# Swapping side chains on a nanobody against lysophospholipase L1

The target is lysophospholipase L1 from Bacillaceae.

Target sequence: MAYSYVVLGDSLSVGVGSSFFSPGFVQRYRRFAEKALDEQIYLLSFAQSGSKTEDVLLEIQKEFVANRVKEAEIVTVTAGGNDLIDAAREFLNGGNEKQLEKKLNNSIANMKKILENITNIKKHCHHPYIVRVLNLYNPFPNIPLADEGVRRFNRLLKGFSNGDTIIVADIYKIFKNNEGDFLSIDGVHPNDNGYERMAEKIHRLGYGGLETGMEEE

Starting nanobody, numbered sequentially along the chain: QVQLQESGGGLVQPGGSLRLSCAASGRDFEDDAMGWFRQAPGKGREFVASIFDGDTFQDYTDSVKGRFTISRDNAKNTMYLQMNNLKPEDTATYYCARSRNFFAFRILTGALHWGQGTQVTVSS

Structure prediction before any mutation:
């Protein structure tokens, strides 16, 4: 019996920054899940490079995507990184703190809507499932306002998860003070090691009710 | 251990106002979502309003929009419900509720922590 794994997100979910022939976190996590659950897992990705929270929200609102999310045993979500990059760029190019704060608040409001949509869709899911929402890391360690924004985004994101079937995977600390080890040469996307650490982090959250079907033999 | 205590209920004439308070104990009040439910005699509890992250995210049931305002003071670990232009159909026991998940108030039940309730009676 095969499970489905639906991916919503941005460049992180696509795997931007990985080397040739190396997978990002999605395929690495899929492999962890297949081994842990002893199931084949079919991957269906709706992630797009460059997506902002608004784009991910529009994607989940499409009927076809929503139906795949409803049926999936595993869902992962990444969003907000491009919102942060755009806000930081505008601030450095002469924007002000109020504009930066407004953009970050908008991204948080969009994350609320994304997770609200997933929560509503999953009300009608009649089998065990897990949703894992990756939080943000700050690729701009020399911009204190960016780090403050990331920490606020991550704090609020927990309020949009239930800590049971919908859990936040904390990737912030993977990269904090470790940027040289885990970011690719572009300084913003993970390298192969970074993606492995992300996949491990999600894997360590366990598989919730999907594991209950694996009774001790 | 989380405890919630409502106050500020009472008897008021139609068109009047009341302000309910909910004092919360325990840690991390600012990280939690808070809300109000009400229950009229012989009916189930219904959602009234909820609030998360100061006043950033608020939600109201349709029948109270424009008349009721939810707020919170994180320094005092207290949530409020300002009720204006009260109508007889607002008569109910009002319950404070708390959750780490903002969606528990409308979409998900369970994992809500409840107060003891305070009576609001709107009568001529």
């Amino acid at each position: 019996m095969a499970y489905s794994y639906v991916v919503l997100g941005d460049s992180l979910s696509v795997g931007v920054g990985s080397s040739f022939f190396s997978p990002g976190f999605v395929q690495r996590y899929r492999r962890f899940a297949e081994k842990a659950l002893d199931e084949q897992i079919y991957l269906l990705s709706f992630a797009q490079s460059g997506s902002k929270t608004e784009d991910v929200l529009l994607e989940i609102q499409k009927e076809f995507v929503a139906n795949r999310v409803k049926e999936a045993e595993i869902v992962t979500v990444t969003a907000g990184g491009n919102d942060l990059i755009d806000a930081a760029r505008e601030f450095l190019n002469g924007g002000n703190e109020k504009q930066l704060e407004k953009k970050l608040n908008n991204s948080i409001a969009n994350m609320k809507k994304i997770l609200e949509n997933i929560t509503n869709i999953k009300k009608h899911c009649h089998h065990p499932y897990i949703v894992r929402v990756l939080n943000l890391y700050n690729p701009f360690p020399n911009i204190p306002l960016a780090d403050e924004g990331v920490r606020r985004f991550n704090r609020l994101l927990k309020g949009f998860s239930n800590g049971d079937t919908i859990i936040v995977a904390d990737i912030y600390k993977i990269f904090k003070n470790n940027e040289g080890d885990f970011l690719s040469i572009d300084g913003v996307h993970p390298n192969d090691n970074g993606y492995e650490r992300m996949a491990e982090k999600i894997h360590r959250l366990g598989y919730g009710g999907l594991e209950t079907g694996m009774e001790e033999e | 251990q989380v405890q919630l205590q409502e106050s500020g209920g009472g008897l008021v004439q139609p068109g009047g106002s009341l302000r309910l308070s909910c004092a919360a104990s325990g840690r991390d009040f600012e990280d939690d979502a808070m809300g109000w439910f009400r229950q009229a005699p012989g009916k189930g509890r219904e959602f009234v309003a909820s609030i998360f992250d100061g006043d950033t995210f608020q939600d109201y049931t349709d029948s109270v929009k424009g008349r009721f305002t939810i707020s919170r003071d994180n320094a005092k670990n207290t949530m409020y419900l300002q009720m204006n232009n009260l109508k007889p159909e607002d008569t109910a026991t009002y319950y404070c509720a708390r959750s780490r998940n903002f969606f528990a108030f409308r979409i998900l039940t369970g994992a809500l922590h409840w107060g003891q309730g305070t009576q609001v009676t709107v009568s001529s």

Every structure and binding change here is a computer prediction, with nothing measured in the lab.

Round 1. Q: Is the binder improved by isoleucine in place of Phe57 and threonine in place of Ile107? A: It appears not; predicted binding worsens. In the starting design, Phe57 rests against the target's Ile108, Ala109, Lys112 and Phe160, while Ile107 lies along target residues Glu116, Thr119, Asn120 and Lys123. The variant cannot be placed reliably. Both swaps remove nonpolar surface, which may matter, but their effects cannot be separated. The starting design remains the parent, the best design so far.

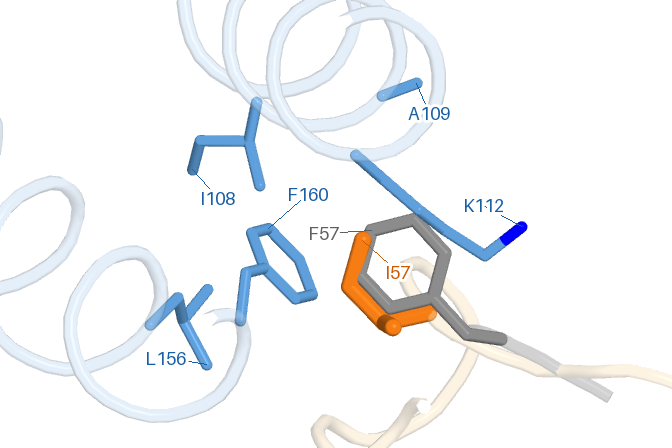
Isoleucine (orange) in place of Phe57 (gray), with target residues including Ile108, Lys112 and Phe160 in blue. Each close-up shows one of several predicted models, with close polar atoms joined by dashes; the text counts only contacts that most of the models share.

Round 2. Q: Which way does binding move with valine in place of Phe52 and tyrosine in place of Phe103? A: Downward, in the prediction. Both original rings touch the target's Phe160, with Phe52 also reaching target Leu156 and Phe103 target Leu115. No convincing bound arrangement emerges. Valine may leave a gap, or tyrosine's hydroxyl may suit these oily neighbours poorly. The parent stays.

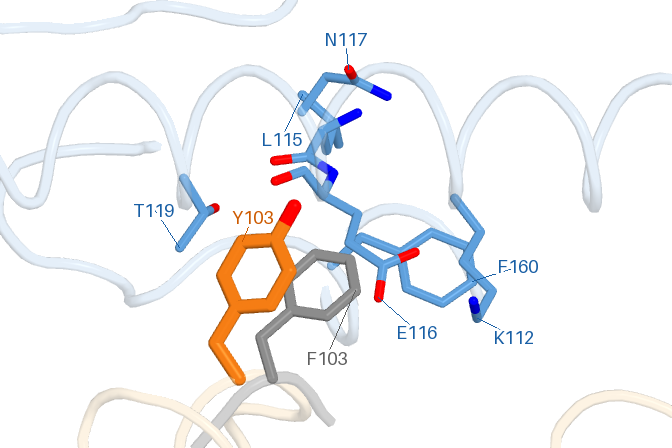
Tyrosine in place of Phe103, overlaid on the parent's pose near target Leu115, Glu116 and Phe160.

Round 3. Q: Does glycine in place of Asp55 sacrifice binding strength? A: No, predicted strength improves. Neither residue holds a lasting contact with the target, so contacts do not explain the gain. Glycine removes a charge and may let the binder's CDR2 loop turn more easily. The swap is carried forward.

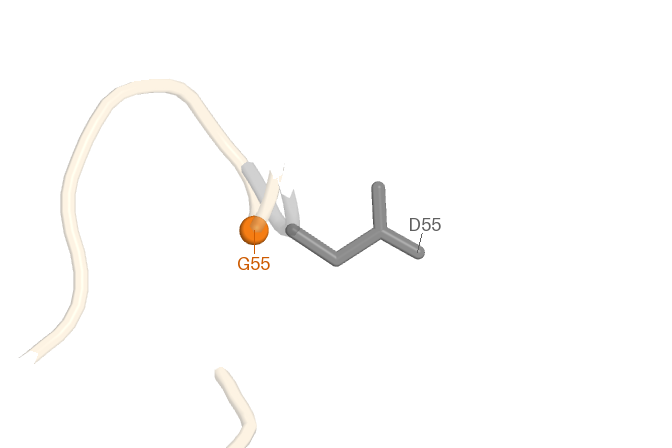
Glycine in place of Asp55, with no target residue near enough to draw.

Round 4. Q: With lysine in place of Arg100 and valine in place of Ile107, would the binder lose grip? A: Yes, its modelled grip loosens sharply. In the parent's CDR3 loop, Arg100 only grazes the target's Lys158 and Gly159, while Ile107 meets target Thr119, Asn120 and Lys123. Both swaps are chemically conservative, and with no dependable complex to inspect, the cause is unclear. Neither is kept.

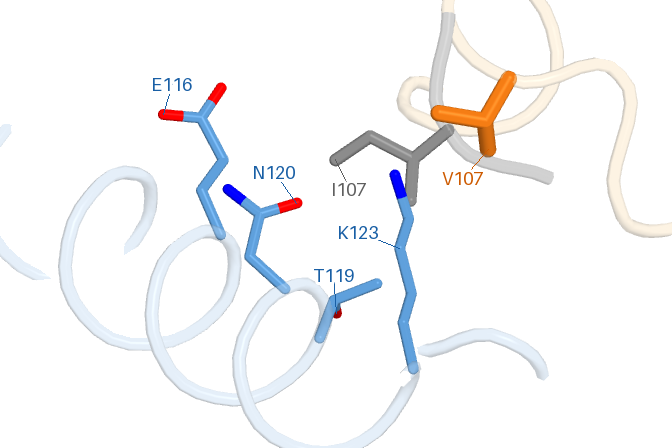
Valine in place of Ile107, beside target Glu116, Thr119, Asn120 and Lys123.

Round 5. Q: Is the binder improved by asparagine in place of Asp53 and leucine in place of Thr56? A: It appears not; predicted binding is far worse. Asp53 forms salt bridges with the target's Arg152 and Arg155 and touches its Leu156, whereas the binder's Thr56 just brushes Arg152. The variant finds no clear placement. Losing the negative charge is a plausible cause, though leucine could contribute. The parent stands.

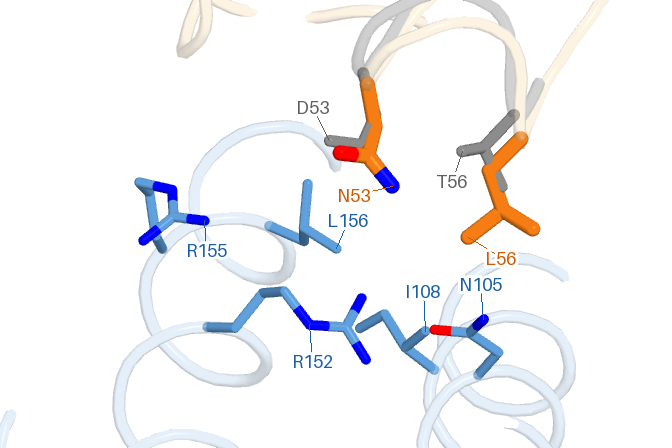
Asparagine in place of Asp53 and leucine in place of Thr56, near target Arg152, Arg155 and Leu156.

Round 6. Q: In which direction does binding change with leucine in place of Phe103 and valine in place of Ile107? A: Upward, by a large predicted margin. Leu103 keeps the ring's contacts with target Lys112, Leu115 and Phe160 but releases Glu116 and Thr119. Val107 sits against that released pair, no longer reaching target Asn120 or Lys123. CDR2 adjusts too: Phe52 trades target Gly159 for Lys112, and Phe57 trades target Lys112 and Phe160 for Asn105 and Leu156. The smaller side chains may let both loops settle better against the target's helices. Both swaps are kept.

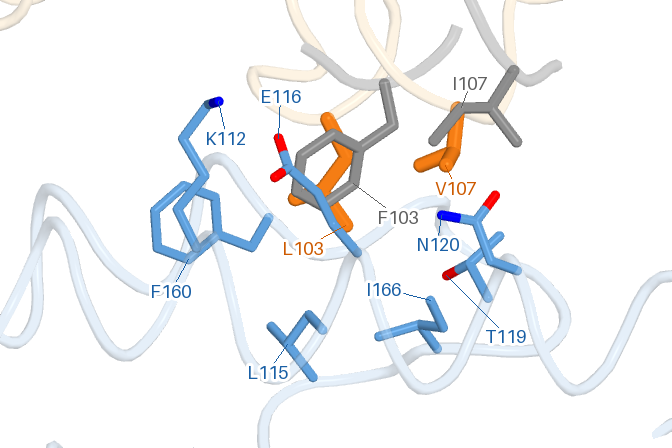
Leucine in place of Phe103 and valine in place of Ile107, near target Leu115, Glu116, Thr119 and Phe160.

Round 7. Q: Do glycine in place of Asn101 and phenylalanine in place of Leu103 sacrifice strength? A: Yes, much of the predicted strength goes. Asn101 only skims the target from Gly159 to Asn162, while Leu103 nestles against target Lys112, Leu115 and Phe160. The variant's position is uncertain. Glycine might slacken the loop, or the ring might crowd its neighbours. The parent is unchanged.

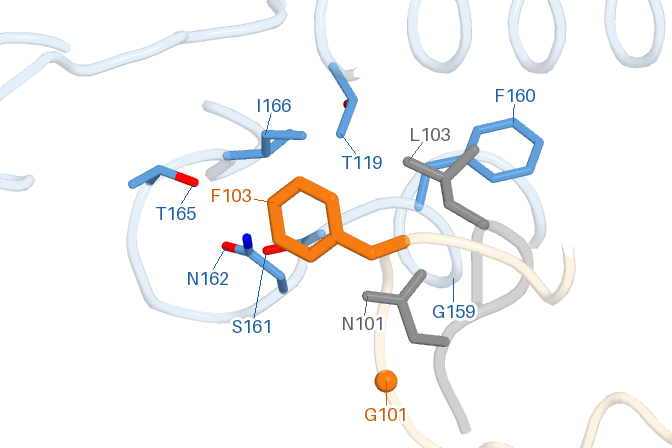
Glycine in place of Asn101 and phenylalanine in place of Leu103, overlaid on the parent's pose near target Gly159, Phe160 and Asn162.

Round 8. Q: Would tryptophan in place of Phe102 and arginine in place of Leu108 cost the binder grip? A: Yes, its grip is expected to loosen. Tryptophan preserves the packing against target Leu156, Gly159 and Phe160, along with the backbone hydrogen bond to Gly159. Arginine loses leucine's contact with target Thr119, which the binder's Thr109 now touches. Elsewhere in the binder, Asn101 settles against target Asn162, Phe52 leaves target Leu156, and Arg106 approaches target Lys112. Lost packing or repulsion between those positive charges may be responsible. Both swaps are dropped.

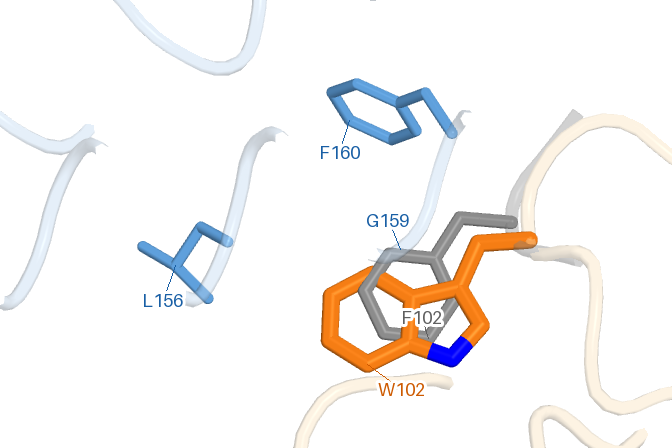
Tryptophan in place of Phe102, beside target Leu156, Gly159 and Phe160.

Round 9. Q: Is the binder improved by proline in place of Phe102 and threonine in place of Val107? A: It appears so; predicted binding strengthens. Proline keeps target Phe160 and adds Lys112, giving up Leu156 and Gly159, including the backbone hydrogen bond. Threonine retains valine's packing against target Glu116 and Thr119, and its backbone hydrogen-bonds to target Lys123. The binder's Asn101 now leans on target Phe160 and hydrogen-bonds to the backbone there and at Ser161, while binder Leu108 leaves target Thr119. Proline may hold CDR3 in a useful shape, but neither swap can take sole credit. This becomes the parent.

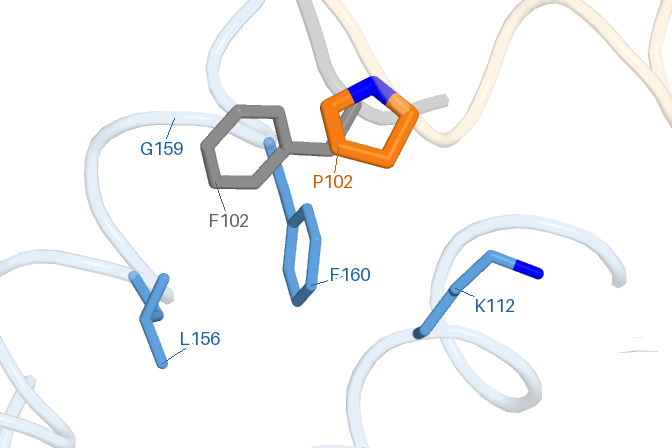
Proline in place of Phe102, near target Lys112, Leu156, Gly159 and Phe160.

Round 10. Q: Which way does binding go with only phenylalanine in place of Leu103? A: Steeply downward, according to the prediction. Leucine fits among the target's Lys112, Leu115 and Phe160, whereas the ring yields no trustworthy complex in this parent. Together with rounds 6 and 7, this suggests that the site prefers a compact, branched side chain. Leucine stays.

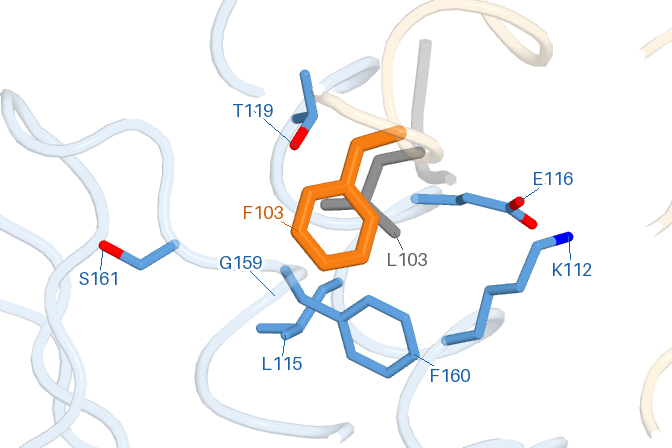
Phenylalanine in place of Leu103, overlaid on the parent's pose near target Lys112, Leu115 and Phe160.

Round 11. Q: Do leucine in place of Phe57 and serine in place of Leu103 sacrifice strength? A: Yes, computed strength falls heavily. Phe57 covers target Asn105, Ile108 and Leu156, and Leu103 fills the space by target Leu115 and Phe160. The variant has no well-defined bound position. Serine may be too small and polar, or leucine may lack the ring's reach. Neither is adopted.

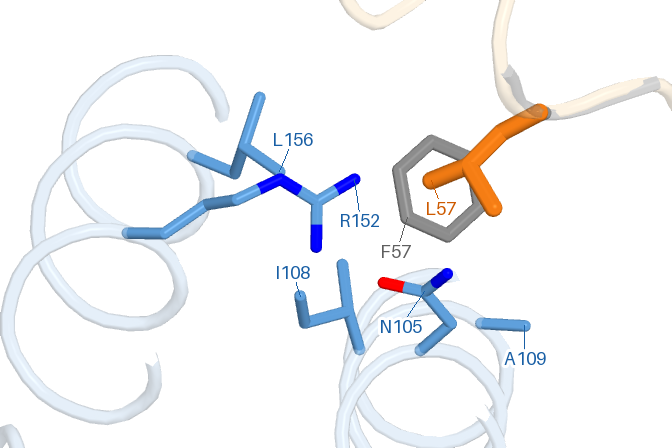
Leucine in place of Phe57, overlaid on the parent's pose near target Asn105, Ile108 and Leu156.

Round 12. Q: With isoleucine in place of Phe57 and tyrosine in place of Pro102, would the binder lose grip? A: Yes, its predicted grip loosens greatly. The swaps replace the ring lying on target Ile108 and Leu156 and the proline touching target Lys112 and Phe160. New contacts cannot be read reliably, and either swap could be responsible. The parent holds.

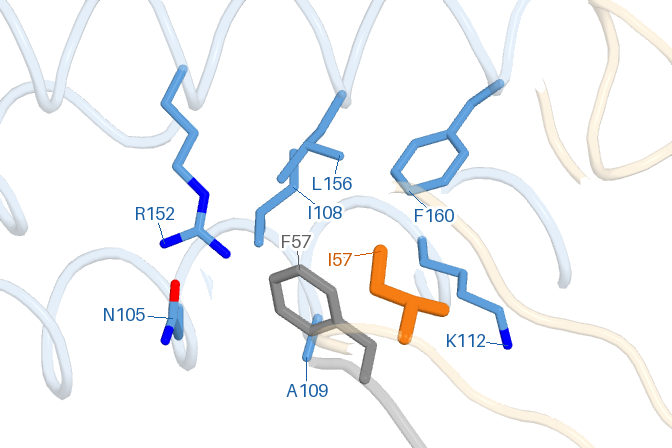
Isoleucine in place of Phe57, near target Asn105, Ile108 and Leu156.

Round 13. Q: Is the binder improved by tyrosine in place of Pro102 alone? A: It appears not; modelled binding is far worse. Proline's fit against target Lys112 and Phe160 gives way to an uncertain placement. This swap could account for round 12 by itself. Bulk is an incomplete explanation, since phenylalanine and tryptophan both packed here in earlier designs. Tyrosine's hydroxyl, or this parent's reliance on a stiff loop, may matter. Proline is retained.

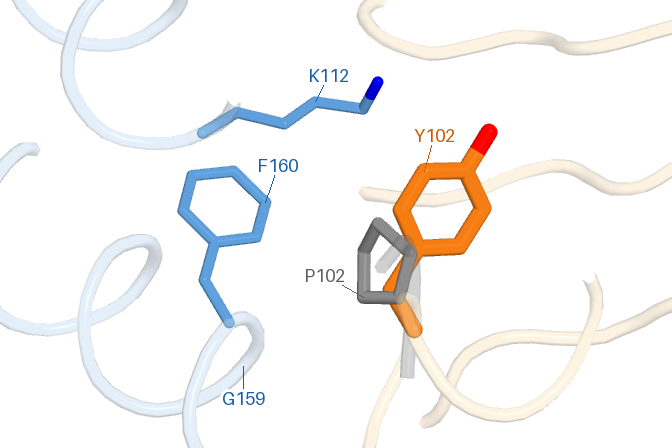
Tyrosine in place of Pro102, beside target Lys112, Gly159 and Phe160.

Round 14. Q: In which direction does binding move with tryptophan in place of Asp53 and tyrosine in place of Ala111? A: Far downward, in the prediction. Asp53 pairs with the target's Arg152 and Arg155, while the binder's Ala111 has no consistent target contact. No credible complex results. As in round 5, losing the salt bridges is a likely cause, though added bulk at either site could also hurt. The parent is kept.

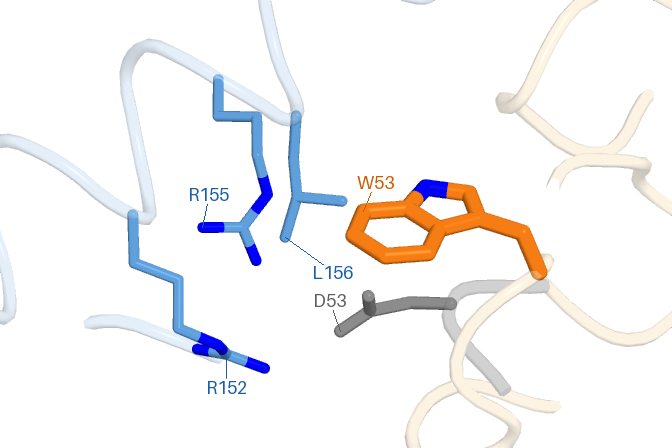
Tryptophan in place of Asp53, overlaid on the parent's pose near target Arg152, Arg155 and Leu156.

The best design overall comes from round 9 and differs from the start by Gly55, Pro102, Leu103 and Thr107. Its predicted binding is far better than the starting design's, with moderate confidence in the modelled interface.

Final sequence: QVQLQESGGGLVQPGGSLRLSCAASGRDFEDDAMGWFRQAPGKGREFVASIFDGGTFQDYTDSVKGRFTISRDNAKNTMYLQMNNLKPEDTATYYCARSRNPLAFRTLTGALHWGQGTQVTVSS

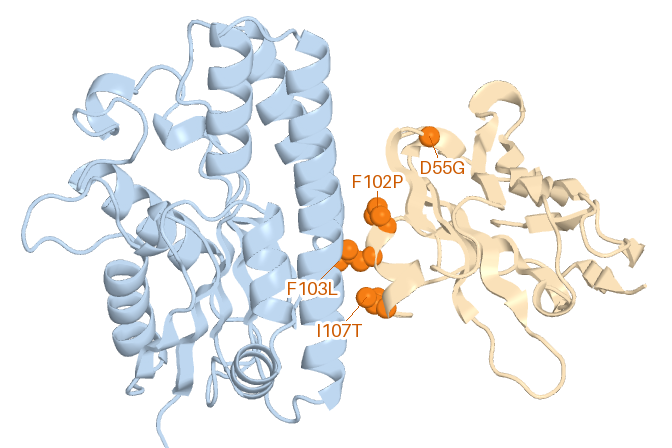
The final complex, with the target pale blue, the binder pale orange and side chains that differ from the start as orange spheres.

What does this target want from a binder? The predictions favor nonpolar packing on the helical surface around its Ile108, Lys112, Leu115, Leu156 and Phe160. The clearest binder preferences are leucine over phenylalanine at 103 and proline over tyrosine at 102, each tested alone. The binder's aromatic Phe52 and Phe57 complete the patch, and its acidic Asp53 complements target Arg152 and Arg155. Replacing any of these three accompanies weaker predicted binding, though always alongside another swap.

Around that core, the favored binder has Asn101 hydrogen-bonding to the target's backbone, Asp59 pairing with target Lys112, a small side chain at 107 against target Glu116 and Thr119, and glycine at 55, just off the interface. The predictions argue against a ring at 103 or tyrosine at 102 and, more tentatively, against shrinking the CDR2 rings or removing the negative charge at 53.